Scientist: The target is a GIY-YIG domain-containing protein from Aetokthonos hydrillicola, or possibly one domain of it, and the starting design is a 72-residue minibinder.

Target sequence: MYNNLSFSYVPFQTPSGNRYTYIAYLITPFTGFSHAAGNYMFAYKLPYGQWQVLYVGQTNDFAARFSNHHKLNSAIKKGATHILVRVNDNEIARKLEEFEMIAWLTPELNELLKYY

Starting binder: VKAIKGFLKMKLGRHTKEEQIEFLELWLDEIEDMMADLRAKGSDDPETRANYELAARYYLDVSELLEEVKAE

Folding the sequences together gives this model.
């Protein structure tokens, strides 16, 4: 009997009116990701279906990015339990989504706004 | 559908003027690079045109906010 990968859907509606649905995967030693391109977050779950987002990023290759991501260890130390991903092979859209999510969620581990 | 300026003004307002400028300038630099790359393609490709229009709309909103923050 083999365990299936646990996941859940996490909808975000930005104040600008954009809607993005992420898939949340539990971080385990066996959690692996495809080589797909997309946006991602390191987060932990809060009461009432809310999420605390600790880091926001984008990549053209999830598997390559997560194999050696220095912010992932920092996020785990800060309590991250999940990696949230949303596949998107449009680099322009990924970068614009990333900036919007950083501005909205002000994740602690993104250096730009860390002083607050 | 695109209220980026108003959203950014509200969200960044708890940061110092210098931090707001730093974030907005970083974002504008990235958007400028995206737009330059798309212009260099010079394509009649509909996706390239759609991506340019999307980036240009963000550029206008962010640029307008940056000017307002600098003036404060």
């Amino acid at each position: 009997m083999y365990n299936n990968l646990s996941f859940s859907y996490v909808p975000f509606q930005t104040p600008s009116g954009n809607r993005y649905t992420y898939i949340a995967y539990l971080i385990t030693p066996f959690t692996g990701f495809s080589h797909a391109a997309g946006n991602y977050m390191f987060a932990y779950k809060l009461p009432y279906g809310q999420w605390q987002v600790l880091y926001v990023g984008q990549t053209n290759d999830f598997a390559a990015r997560f194999s050696n991501h220095h912010k992932l260890n920092s996020a785990i130390k800060k309590g991250a339990t999940h990696i949230l991903v949303r596949v998107n092979d449009n680099e322009i859209a990924r970068k614009l989504e990333e900036f919007e999510m950083i501005a909205w969620l002000t994740p602690e581990l993104n250096e730009l706004l860390k002083y607050y | 559908v695109k209220a980026i300026k108003g959203f950014l003004k509200m969200k960044l307002g708890r940061h110092t003027k210098e931090e707001q400028i730093e974030f907005l300038e970083l974002w504008l630099d990235e958007i400028e690079d995206m737009m330059a790359d798309l212009r260099a393609k010079g394509s009649d490709d509909p996706e390239t045109r759609a991506n340019y229009e999307l980036a240009a709309r963000y550029y206008l909103d962010v640029s307008e906010l940056l000017e307002e923050v600098k003036a404060e």

Which part of the target are we looking at?

Colleague: A largely hydrophobic helical stretch from I92 to W104, the following loop out to Y115, and a segment around P15 and S16. All the structures and outcomes here are computed predictions, with no binding measurements behind them.

Scientist: What does E47D do, in the binder's third helix? The starting design has no reliable placement on the target, so E47 has no contacts to go by.

Colleague: Predicted affinity stays about the same. The swap shortens the side chain while keeping its charge, and the placement is still uncertain. The starting design remains the running best.

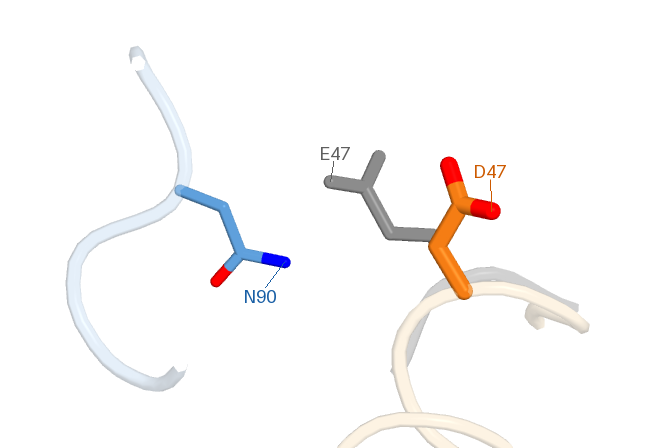
Binder swap E47D near target N90, with the old side chain in gray, the new one in orange and the target in blue. Dashes in these pictures mark polar contacts in a single prediction; the discussion ignores those that don't recur across predictions.

Scientist: And I4R+M34Y, in the first and second helices, again with no established contacts?

Colleague: Predicted affinity decreases. The binder gains a charge and a bulky ring, but with neither design reliably docked, contacts cannot explain the difference.

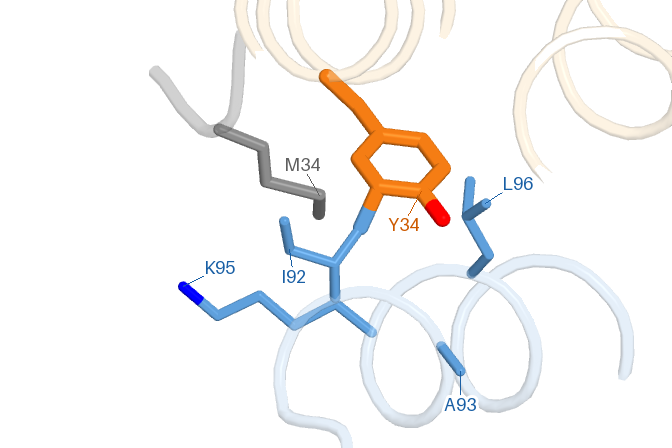
Binder swap M34Y beside target I92, A93, K95 and L96.

Scientist: What about F7D+N51L, which puts an acid in the first helix and a leucine in the third?

Colleague: Predicted affinity increases, and this becomes the running best. The binder now has a defined position, with its L51 against target A93 and L96 and its D7 just grazing target A103, W104 and T106. Leucine plausibly suits that nonpolar patch better than asparagine, though either swap could be responsible.

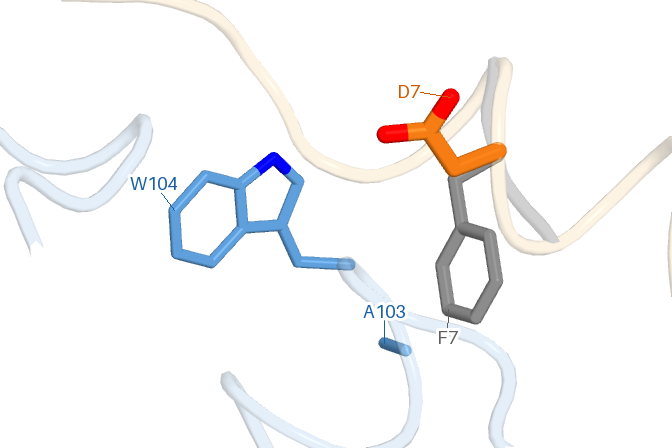
Binder swap F7D near target A103 and W104, with the old binder superimposed on the new pose.

Scientist: From there, take K2L+K11H+Y58A. Binder K2, in the opening loop, lies against target P15, their backbones hydrogen-bonded. K11, in the first helix, touches target T106 and L112. Y58, in the third, covers target L96, F99 and E100 and hydrogen-bonds to E100.

Colleague: Predicted affinity decreases, and the placement becomes uncertain again. Alanine cannot cover the surface that a ring does, which may matter, but the two lysine swaps could also contribute.

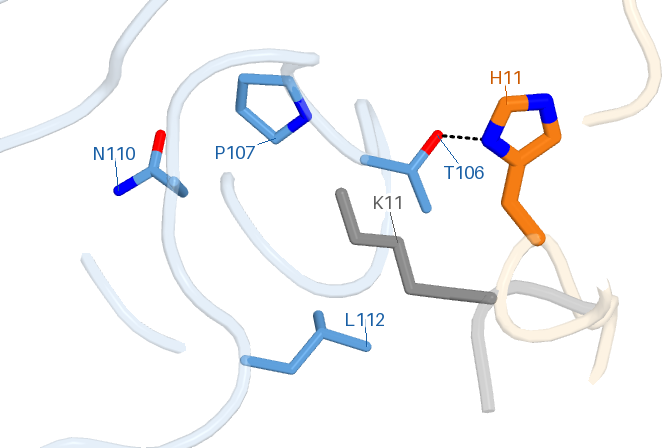
Binder swap K11H with target T106, P107, N110 and L112.

Scientist: Binder M34, in the second helix, rests against target I92, K95 and L96. How does M34F fare?

Colleague: There is a large decrease in predicted affinity, and no dependable docking remains. Both side chains are hydrophobic, so shape is the likely problem: methionine can bend between neighbors where a rigid ring may not fit.

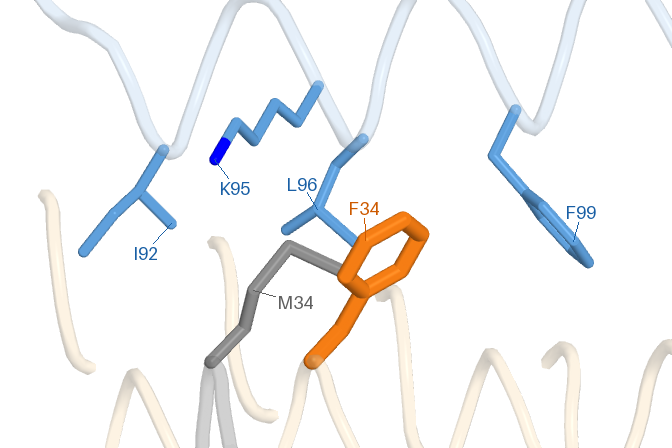
Binder swap M34F among target I92, K95, L96 and F99.

Scientist: What about K11Y alone, replacing the lysine that meets target T106 and L112?

Colleague: Predicted affinity is essentially unchanged, so the swap is not kept. Tyrosine retains both partners and adds target I102, while binder L8 settles against target A103, and binder L12 and H15 against target L112. However, binder W27 loses target A103, binder L51 loses target L96, and binder R57 loses its hydrogen bond to the target's S16 backbone. The gains and losses may cancel.

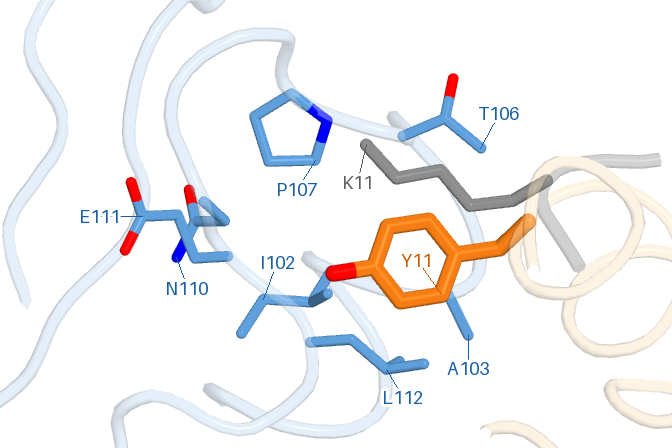
Binder swap K11Y with target residues including I102, T106 and L112.

Scientist: In the third helix, binder L54 leans on target L96. Does L54I make a difference?

Colleague: It decreases predicted affinity and leaves the binder's position in doubt. Isoleucine is the same size but branches closer to the backbone, which may suit the helix or the fit against L96 less well.

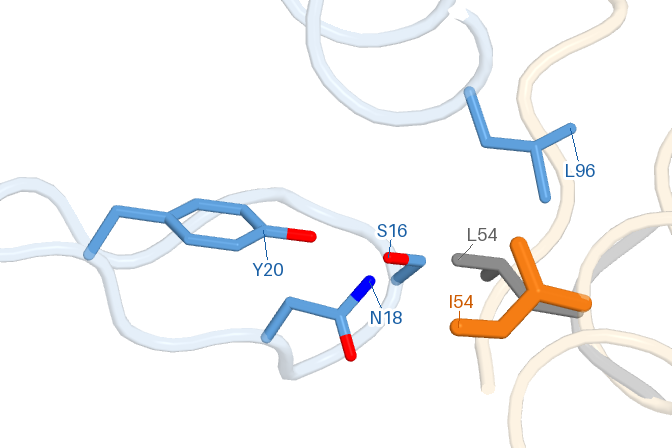
Binder swap L54I with target S16, N18, Y20 and L96.

Scientist: And Y58N, where the tyrosine spans target L96, F99 and E100 and hydrogen-bonds to the glutamate?

Colleague: Predicted affinity decreases, with no trustworthy placement. Asparagine can form hydrogen bonds but offers little nonpolar surface, which suggests that the ring's coverage matters here.

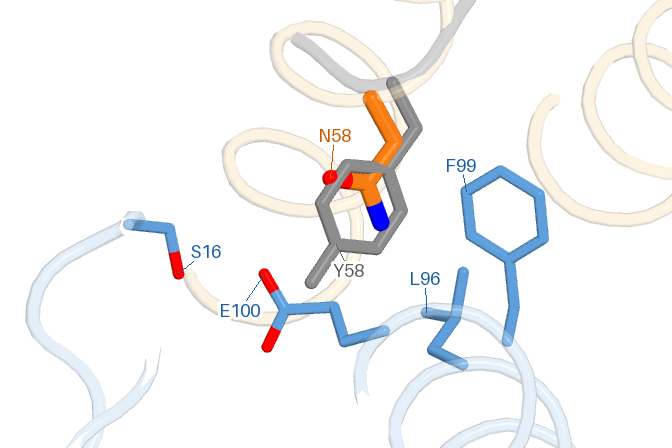
Binder swap Y58N with target S16, L96, F99 and E100.

Scientist: Consider K11L+L12R+F23E. In the binder's first helix, K11 contacts target T106 and L112, and L12 only brushes L112. Binder F23, in the second helix, sits against target L112 and L113.

Colleague: This variant decreases predicted affinity and cannot be placed reliably. Putting charged side chains beside the target's leucines is a plausible cost, although the swaps cannot be judged separately.

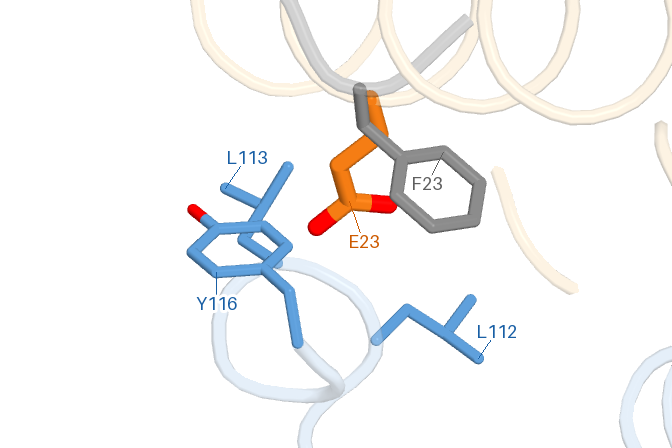
Binder swap F23E near target L112, L113 and Y116.

Scientist: L8Q+L38M+L51M changes each helix in turn. Binder L8 skims target A103, binder L38 meets target I92, and binder L51 meets target A93 and L96. What happens?

Colleague: Predicted affinity decreases sharply, and the docking becomes uncertain. Glutamine adds polarity and the methionines add flexibility, so the leucines may have fitted this nonpolar surface better. Which loss matters most is unclear.

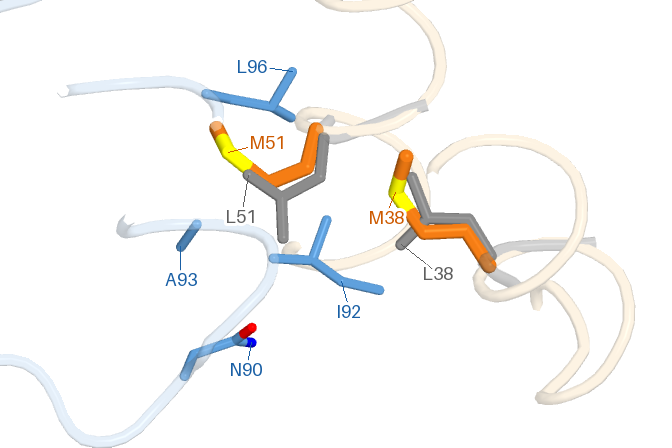
Binder swaps L51M and L38M near target N90, I92, A93 and L96, with the variant superimposed on the earlier design's pose.

Scientist: How about K11Y+E22A+Y58F? Binder K11 touches target T106 and L112, and E22, in the second helix, grazes target L113. Binder Y58 covers target L96, F99 and E100, with its hydrogen bond to E100.

Colleague: Predicted affinity increases, and all three swaps enter the running best. Y11 adds target I102, A22 has no consistent contact, and F58 keeps the same neighbors without the hydrogen bond, so that bond looks dispensable. Binder L26 also reaches target Y115. Since K11Y alone changes little, the gain probably involves one or both of the other swaps, perhaps together with it.

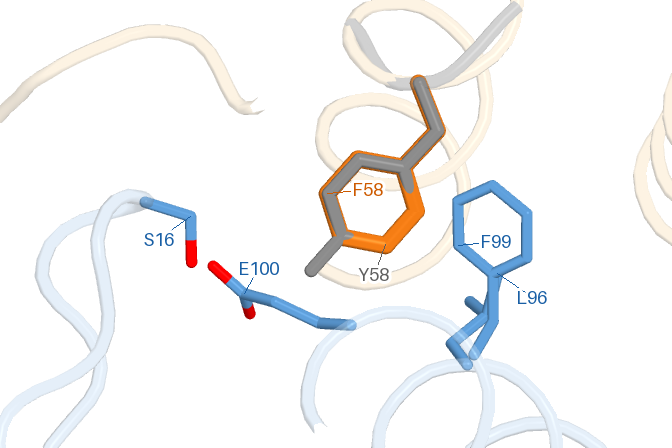
Binder swap Y58F with target S16, L96, F99 and E100.

Scientist: On that design, what does E18W+F58M do? Binder E18, in the second helix, has no regular partner, while F58 lies over target L96, F99 and E100.

Colleague: The pair decreases predicted affinity. W18 finds no lasting contact either, and M58 keeps target F99 and E100 but loses L96. Binder I4 trades target E100 for A103, binder Y11 gains a hydrogen bond to the target's N110 backbone, and binder R57 loses its bond to target S16. The reduced coverage fits a preference for a ring at 58, though E18W may contribute.

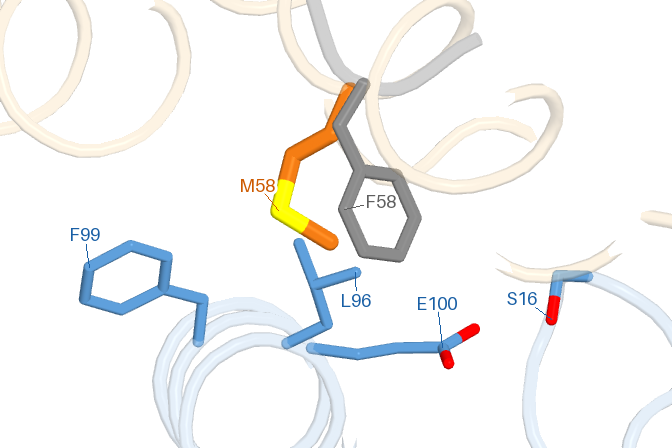
Binder swap F58M with target S16, L96, F99 and E100.

Scientist: Take K2E+Y11P+M34I. Binder K2 has its backbone bond to target P15, binder Y11 meets target I102, T106 and L112, and binder M34 meets target I92, K95 and L96.

Colleague: A large decrease in predicted affinity follows, with no clear placement. Proline lacks the backbone NH used in helical hydrogen bonds and may distort the first helix, but it is only one of the suspects.

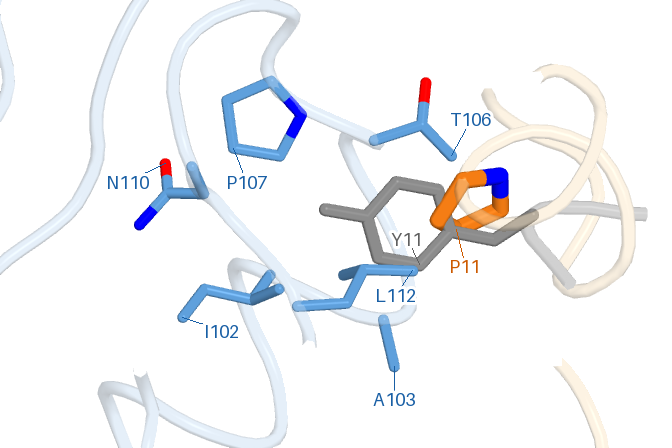
Binder swap Y11P with target residues including I102, T106 and L112.

Scientist: And W27R+A55P? W27, in the binder's second helix, contacts target F99 and A103, while A55, in the third, touches target L96.

Colleague: Predicted affinity decreases steeply, and the binder has no settled position. Arginine brings charge to a nonpolar patch, and proline may kink the third helix. Either could be enough.

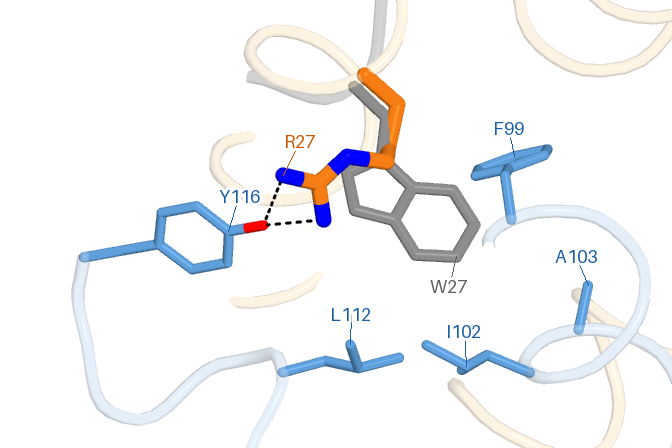
Binder swap W27R with target F99, I102, A103, L112 and Y116.

Scientist: What about L12K+F23A? In the running best, binder F23 rests on target L112, which binder L12 touches only lightly.

Colleague: Here predicted affinity decreases. K12 makes no sustained contact, while A23 lies against target L112 and L113. The contacts alone do not explain the decrease, though alanine offers less surface to bury and lysine could disturb the binder's own packing.

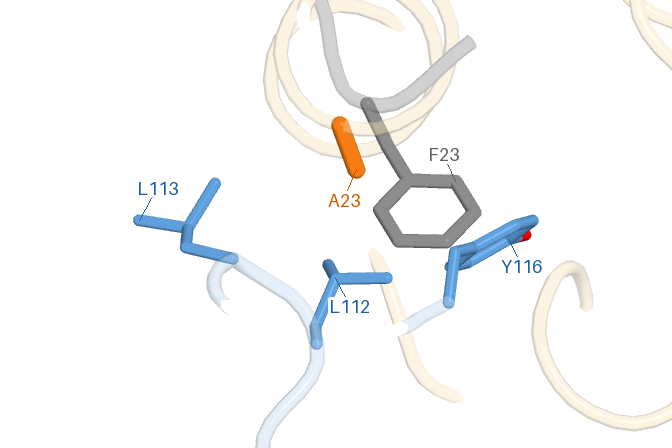
Binder swap F23A near target L112, L113 and Y116.

Scientist: And F23Q alone, replacing that same ring on target L112?

Colleague: Predicted affinity increases greatly, making this the running best. Q23 lies against target L112 and L113 and hydrogen-bonds to the backbone of both. Elsewhere, binder L8 gains target F99 and binder L26 loses target Y115. Loops often leave backbone groups free, even between hydrophobic side chains, and glutamine's amide probably satisfies them. Phenylalanine and alanine side chains cannot do that, and charged glutamate cannot donate a hydrogen bond.

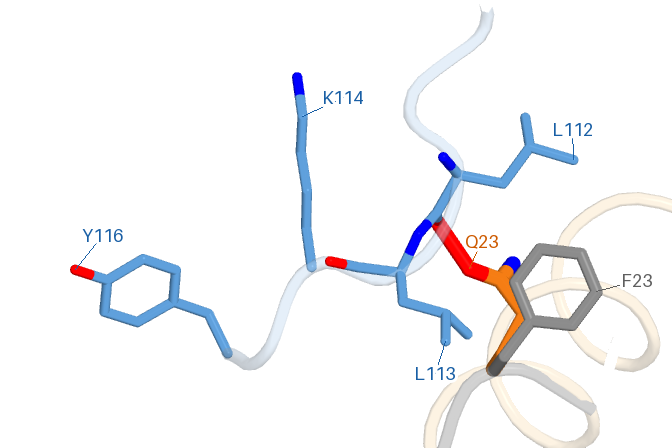
Binder swap F23Q near target L112, L113, K114 and Y116.

Scientist: With Q23 in place, what does M34I do by itself? The methionine still spans target I92, K95 and L96.

Colleague: It decreases predicted affinity. Of those partners, I34 keeps only L96, while binder I31 gains target F99 and binder L8 loses it. The shorter, branched side chain seems to lack methionine's reach.

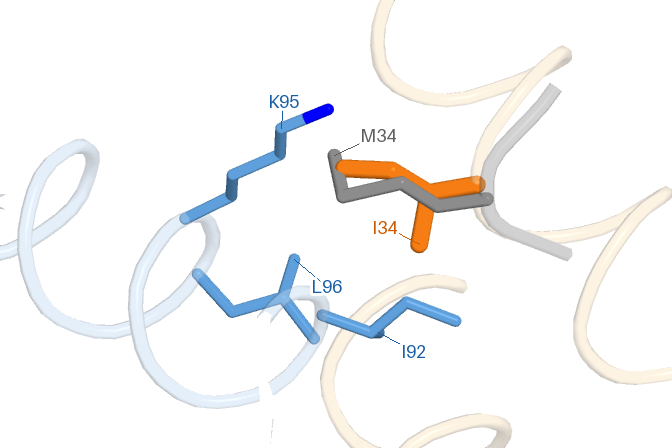
Binder swap M34I beside target I92, K95 and L96.

Scientist: And M34V, starting from the same contacts with target I92, K95 and L96?

Colleague: The decrease in predicted affinity is large. V34 also reaches only target L96. Valine is smaller than isoleucine and likewise less suited to a helix than methionine, so both may count against it.

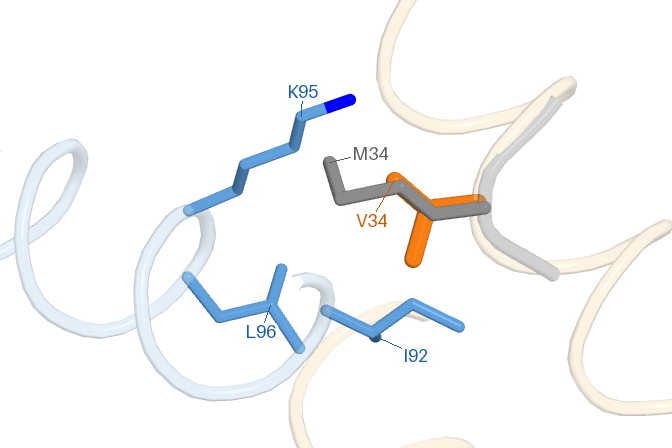
Binder swap M34V beside target I92, K95 and L96.

Scientist: Which design comes out best overall?

Colleague: The one carrying F7D+K11Y+E22A+F23Q+N51L+Y58F. Its predicted affinity is far higher than the starting design's, and its interface is modelled with confidence.

Final binder: VKAIKGDLKMYLGRHTKEEQIAQLELWLDEIEDMMADLRAKGSDDPETRALYELAARFYLDVSELLEEVKAE

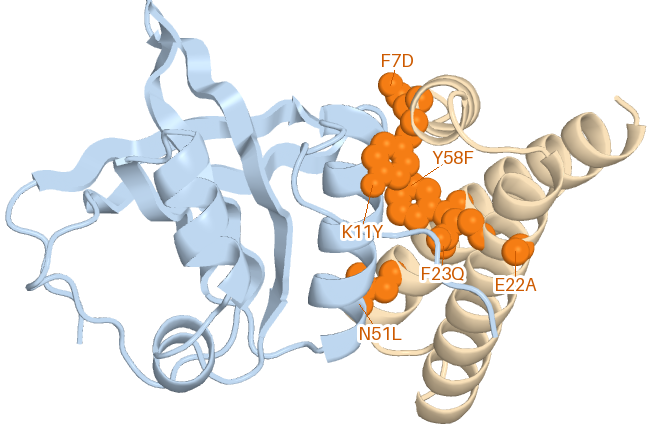
The whole final complex, with the target in pale blue, the binder in pale orange and the side chains that differ from the start as orange spheres.

Scientist: So what does this target want from a binder?

Colleague: The predictions favor closely fitted nonpolar side chains along the target helix. Binder M34, L38, L51, L54 and A55 cover the patch around target I92 and L96, while binder I4, L8, W27 and F58 surround target F99. Position 34 does best with long, flexible methionine, 54 with leucine over isoleucine, and 58 with an aromatic ring that apparently needs no hydroxyl.

Along the target's loops, they favor backbone hydrogen bonds as well as packing. The clearest case is binder Q23, bonding to target L112 and L113. Binder E19 forms a backbone hydrogen bond with target Y115, which binder A22 also touches in the final model, and binder K2 pairs its backbone with that of target P15. Binder D7 meets target W104, and binder Y11 spans target I102, T106 and L112, though neither has a demonstrated benefit of its own.

The predictions argue against rings or short, branched side chains at 34 and small ones at 58. Prolines within the helices and new charges facing the nonpolar patches also look unfavorable, but that evidence comes only from combined swaps.